Side-chain choices for a minibinder against a GIY-YIG protein

The target is a bacterial GIY-YIG domain-containing protein, or possibly one domain of it.

Target sequence: MGFTYVYVLVSGRDGKFYVGQTNDLRRRLRQHQSGMNRSTAGRLPVMLVFYEAYLSKGDALRRERYFKTTKGKVTLRAMLADYLKSGTVRN

Starting design, a 71-residue minibinder: MLKEQAKKLAQKVVAEFKKENPNFKVKFLSVRQKPDGRVTVSVAAPPDGSDLLVELAEKLRDAILKFLEAQ

Every structure and outcome here is a computed prediction, untested by experiment.

The binder's second strand pairs with a target strand, making backbone hydrogen bonds from Val41, Val43 and Ala45 to target Ala53, Tyr51 and Val49. Its second helix covers target Phe3, Tyr5, Leu25 and Tyr51, while its first strand reaches target Phe50 and Tyr83. Salt bridges join binder Lys34 and Arg38 to target Asp59, and binder Glu58 to target Arg26.

Each step makes substitutions in the parent, the best binder so far. When substitutions come together, the outcome belongs to the combination.

1. K27Y and A45G replace a lysine resting on target Tyr83 and an alanine paired with target Val49. There is reason to expect that binding is neither stronger nor weaker, and the parent stays. Binder Tyr27 touches target Tyr83 and Gly87, while Gly45 keeps the strand pairing, a backbone bond that needs no side chain.

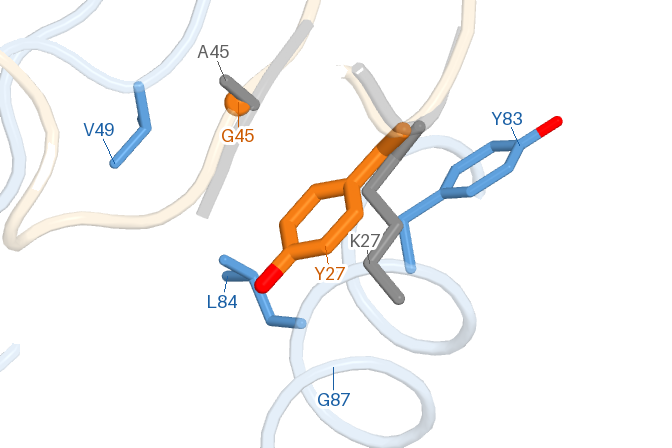
K27Y and A45G, with old side chains in gray, new ones in orange, and target Val49, Tyr83, Leu84 and Gly87 in blue. Dashes in these pictures mark polar contacts in a single prediction; the discussion ignores those that don't recur across predictions.

2. A44Y and A57V enlarge two alanines, the first against target Phe50 and the second against target Tyr5 and Tyr51. As a result, predicted affinity decreases sharply. Binder Tyr44 reaches target Tyr83 and Val57 adds target Leu25, but the backbone bond to target Val49 is lost. The added bulk may pry the strands apart.

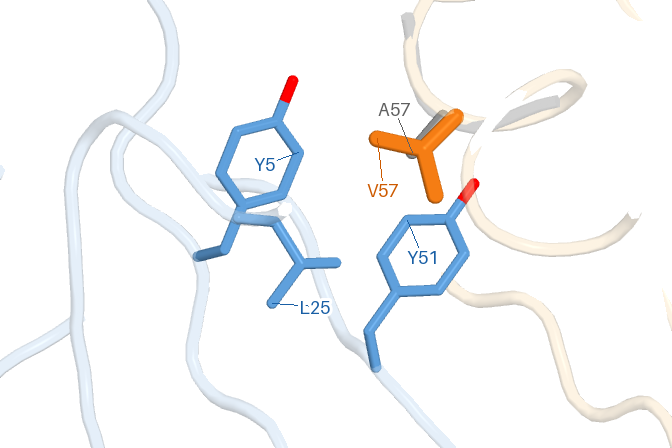
A57V beside target Tyr5, Leu25 and Tyr51.

3. K27R and A44P change strand residues that touch target Tyr83 and Phe50, respectively. The computed verdict on this variant is detrimental. Binder Arg27 moves to target Asp82, and Pro44 only grazes the target strand. Proline lacks an amide hydrogen and restricts the backbone, so it probably suits this strand poorly.

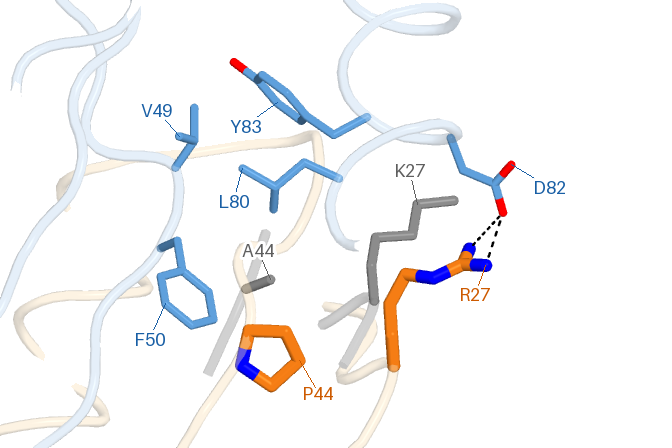
K27R and A44P with target Val49, Phe50, Asp82 and Tyr83.

4. Q33M in the first strand and E69A in the second helix replace residues with no lasting target contact. There is reason to expect that the pair makes binding stronger, and this variant becomes the parent. Neither new residue engages the target, and binder Ala57 loses touch with target Tyr5, so the contacts do not explain the gain.

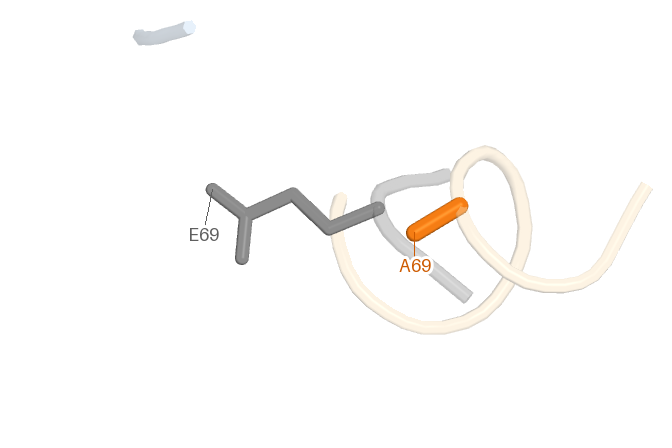
E69A, with no target residue near enough to draw.

5. A45I changes the alanine paired with target Val49, and L65F a helix leucine lying on target Met1 and Phe3. Modelled affinity falls steeply as a result. Binder Phe65 adds target Gly2 and Leu55, but backbone bonds to target Val49, Tyr51 and Ala53 disappear. The extra packing seems a poor trade for strand pairing.

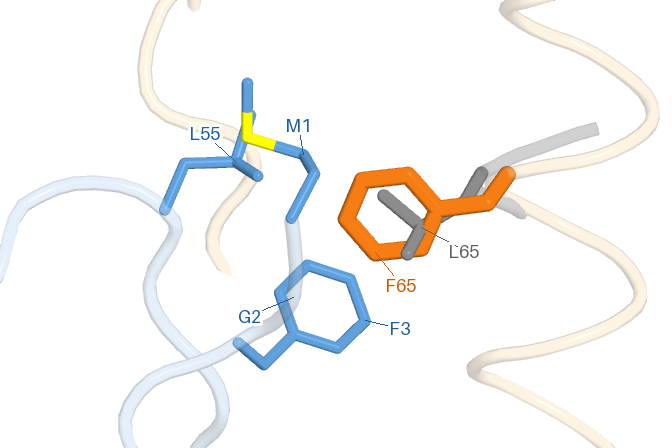
L65F among target Met1, Gly2, Phe3 and Leu55.

6. V39A and V41R alter second-strand valines, one touching target Leu55 and the other paired with target Ala53. The predicted verdict is strongly detrimental. Binder Arg41 keeps the backbone bond, but Ala39 hardly reaches the target, and binder Arg38 loses its salt bridge to target Asp59. This stretch probably prefers nonpolar side chains of moderate size.

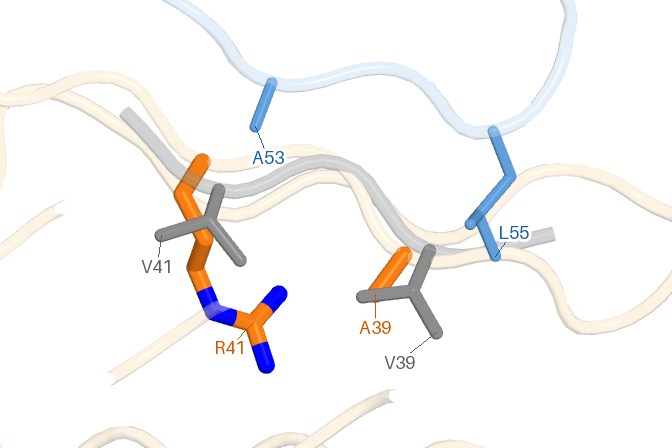
V39A and V41R opposite target Ala53 and Leu55.

7. F28K replaces a ring that now lies on target Phe50 and Tyr83, and R61K shortens a helix residue on target Phe3. There is reason to expect weaker binding. Binder Lys61 keeps its contact, but Lys28 trades both aromatic partners for target Met79. Losing that ring packing is a plausible cost.

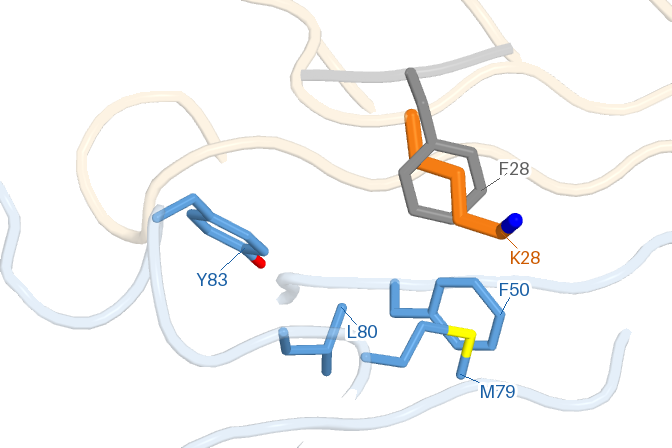
F28K near target Phe50, Met79, Leu80 and Tyr83.

8. A45I, opposite target Val49, comes with I64E, at a helix isoleucine resting on target Phe3. As a result, predicted affinity decreases greatly. Binder Glu64 hydrogen-bonds to that phenylalanine's backbone, but Ile45 loses its strand pairing and binder Pro47 leaves target Val10 and Val49. The branched side chain may crowd the strand's end.

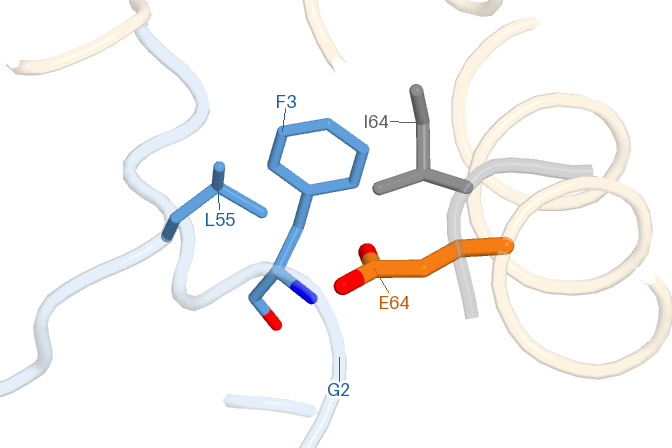
I64E with target Gly2, Phe3 and Leu55, the old binder laid onto the new pose.

9. F28W enlarges the ring on target Phe50 and Tyr83, and P46V replaces a loop proline that brushes target Leu48 and Val49. The computed verdict is detrimental. Binder Trp28 lies on target Phe50 and Met79, Val46 meets target Tyr83, and binder Pro47 loses target Val10. The replaced proline may matter for loop shape more than for contact.

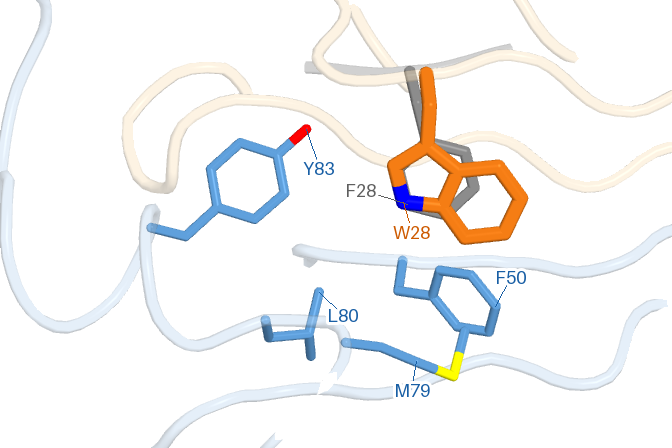
F28W beside target Phe50, Met79, Leu80 and Tyr83.

10. A44R changes an alanine now touching target Tyr83, and L65Y the leucine on target Met1 and Phe3. There is reason to expect much weaker binding. Binder Arg44 and Tyr65 hydrogen-bond to the target backbone at Met79 and Phe3, yet binder Phe28 loses target Phe50. The arginine now occupies that surface and may displace the ring.

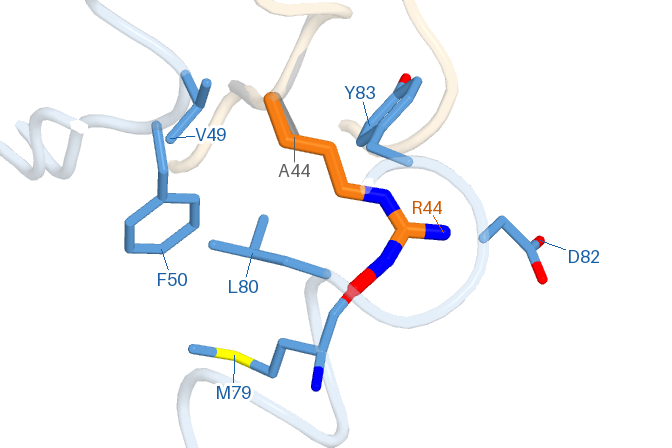
A44R among target Phe50, Met79, Leu80 and Tyr83.

11. P46K replaces the proline near target Leu48 and Val49, and R61F the arginine on target Phe3. As a result, modelled affinity drops far below the parent's. Binder Phe61 spreads over target Phe3, Tyr5, Tyr51 and Ala53, while Lys46 makes only glancing contact. These contacts do not explain the drop, though a looser loop might.

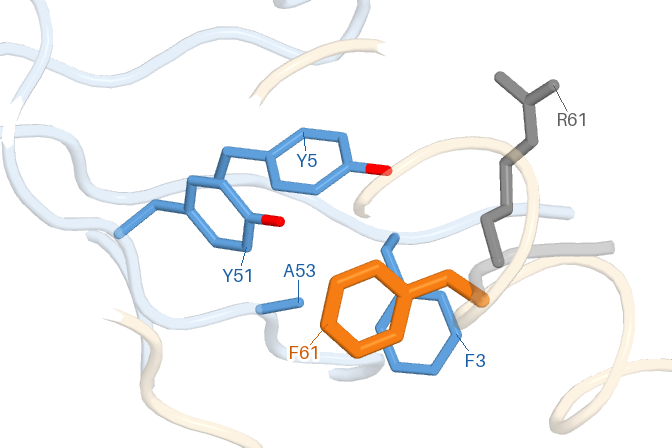
R61F with target Phe3, Tyr5, Tyr51 and Ala53.

12. L53I and A57M alter two helix residues on target Tyr51, the leucine also touching target Leu48 and Val49. The predicted verdict is detrimental. Binder Met57 adds target Tyr5 and Leu25, but Ile53 loses target Val49, and binder Ser50 and Val54 also shed packing. A long side chain at position 57 may hold the helix away.

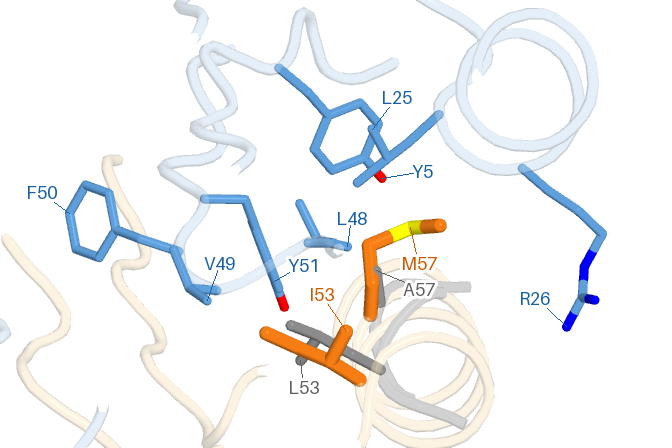
L53I and A57M facing target Tyr5, Leu25, Leu48, Val49 and Tyr51.

13. F28A removes the ring on target Phe50 and Tyr83, and L56E puts a charge on a helix position that skims target Tyr51. There is reason to expect far weaker binding. The binder shifts on the target, and neither new residue holds a contact. The lost ring could contribute, as could glutamate disturbing the binder's own packing.

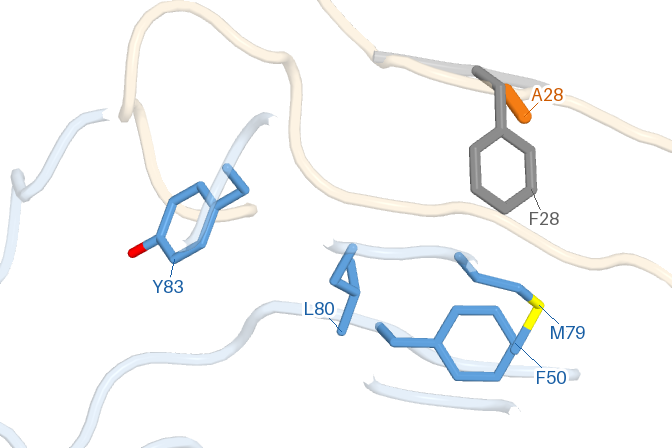
F28A near target Phe50, Met79, Leu80 and Tyr83.

14. K34H replaces the lysine bridging to target Asp59, and E55R reverses a helix charge near target Arg26. As a result, predicted affinity decreases. Binder His34 loses the salt bridge, and Arg55 stays at the fringe of the target arginine. Both substitutions probably worsen the charge match.

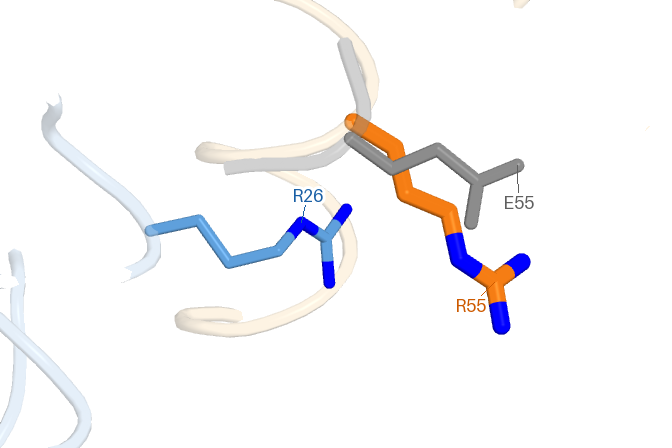
E55R beside target Arg26.

15. A45I, at the pairing with target Val49, comes with P47K, at a loop proline covering target Val10, Met47 and Val49. The computed verdict is strongly detrimental. The backbone bond survives, but binder Lys47 retains only target Met47. Isoleucine at 45 has now fared badly with three different partners, suggesting a poor fit, though it is never tested alone.

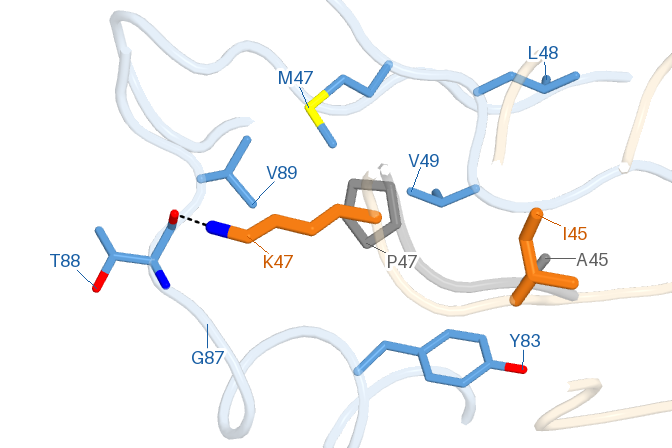
A45I and P47K with target Met47, Leu48, Val49 and Tyr83.

16. F28A removes the ring on target Phe50 and Tyr83, while L53M changes the leucine on target Leu48, Val49 and Tyr51. There is reason to expect stronger binding, and this variant becomes the parent. Binder Ala28 still touches target Tyr83. Binder Met53 keeps the leucine's partners, adds target Phe50 and hydrogen-bonds through its backbone to target Tyr51. Flexible methionine may cover surface the ring vacates. Since F28A is tolerated here, L56E looks the likelier problem in step 13.

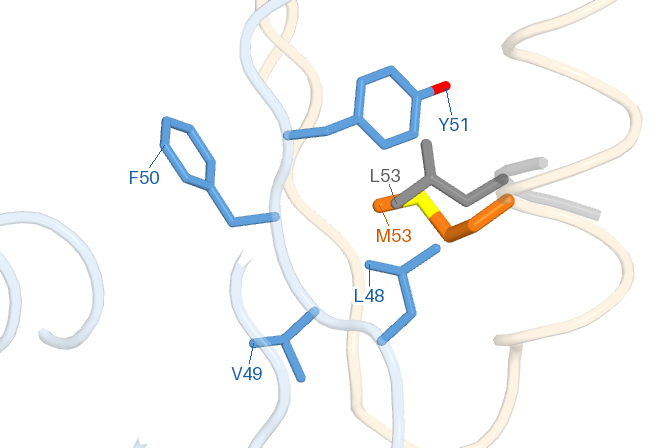
L53M against target Leu48, Val49, Phe50 and Tyr51.

17. A28K lengthens the alanine on target Tyr83, and P46D replaces the proline lightly touching target Leu48, Val49 and Leu84. As a result, modelled affinity decreases. Binder Lys28 adds target Phe50, but Asp46 makes little contact and Met53 loses its hydrogen bond to target Tyr51. Once again, the loop may miss its proline's rigidity.

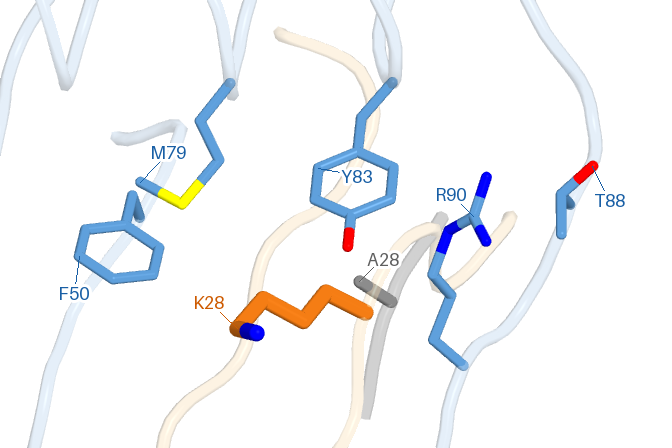
A28K among target Phe50, Met79, Tyr83, Thr88 and Arg90.

18. K18E reverses the charge of a first-helix lysine with no stable target contact, and A28F restores the ring where alanine touches target Tyr83. The predicted verdict is beneficial, and both are kept. Binder Glu18 forms a salt bridge with target Arg90, and Phe28 lies on target Tyr83 and Val89. Together they may secure the target's C-terminal strand, outweighing the second helix's lost hydrogen bonds to target Tyr51.

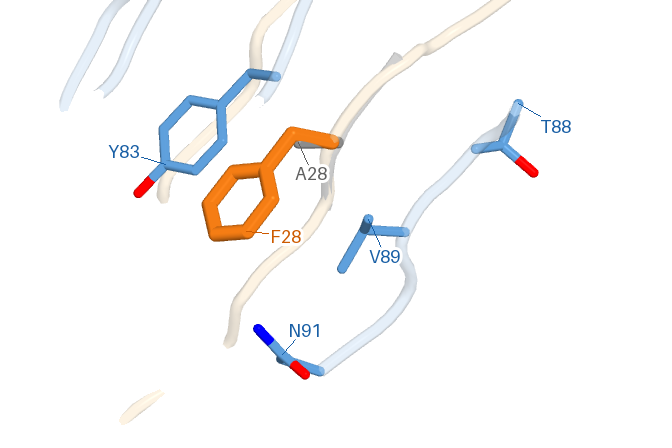
A28F with target Tyr83, Thr88, Val89 and Asn91.

The best design overall comes from step 18 and differs from the start by K18E, Q33M, L53M and E69A. It ranks far above the start, with a confidently predicted interface.

Final sequence: MLKEQAKKLAQKVVAEFEKENPNFKVKFLSVRMKPDGRVTVSVAAPPDGSDLMVELAEKLRDAILKFLAAQ

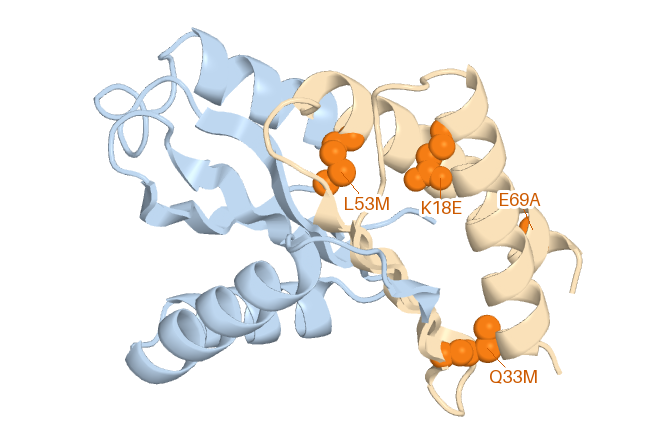
The final complex, with the target in pale blue, the binder in pale orange and side chains that differ from the start as orange spheres.

The predictions favor a binder that pairs with two target strands. Binder Val41, Val43 and Ala45 bond to target Ala53, Tyr51 and Val49, while binder Lys27, Leu29 and Val31 bond to target Val89 and Asn91. Around this backbone framework they favor nonpolar packing: methionine at binder position 53 over target Phe50 and Tyr51, proline at 47 on target Met47 and Val49, and aliphatic residues at 64 and 65 on target Phe3 and Met1. Phenylalanine suits binder position 28, although alanine is tolerated alongside Met53.

Opposite charges complete the favored interface, with binder Lys34 and Arg38 facing target Asp59, binder Glu58 facing target Arg26, and binder Glu18 facing target Arg90. Binder Met33 and Ala69 are favored as a pair, for no evident reason at the interface.

With the caution that every substitution has a companion, the predictions favor keeping binder positions 44, 45 and 57 small and retaining Pro46 and Arg61. They disfavor proline at 44, aromatic rings at 65, and charges at 28, 41, 56 or 64. Added contacts alone are a poor guide, since several variants gain them and still rank lower.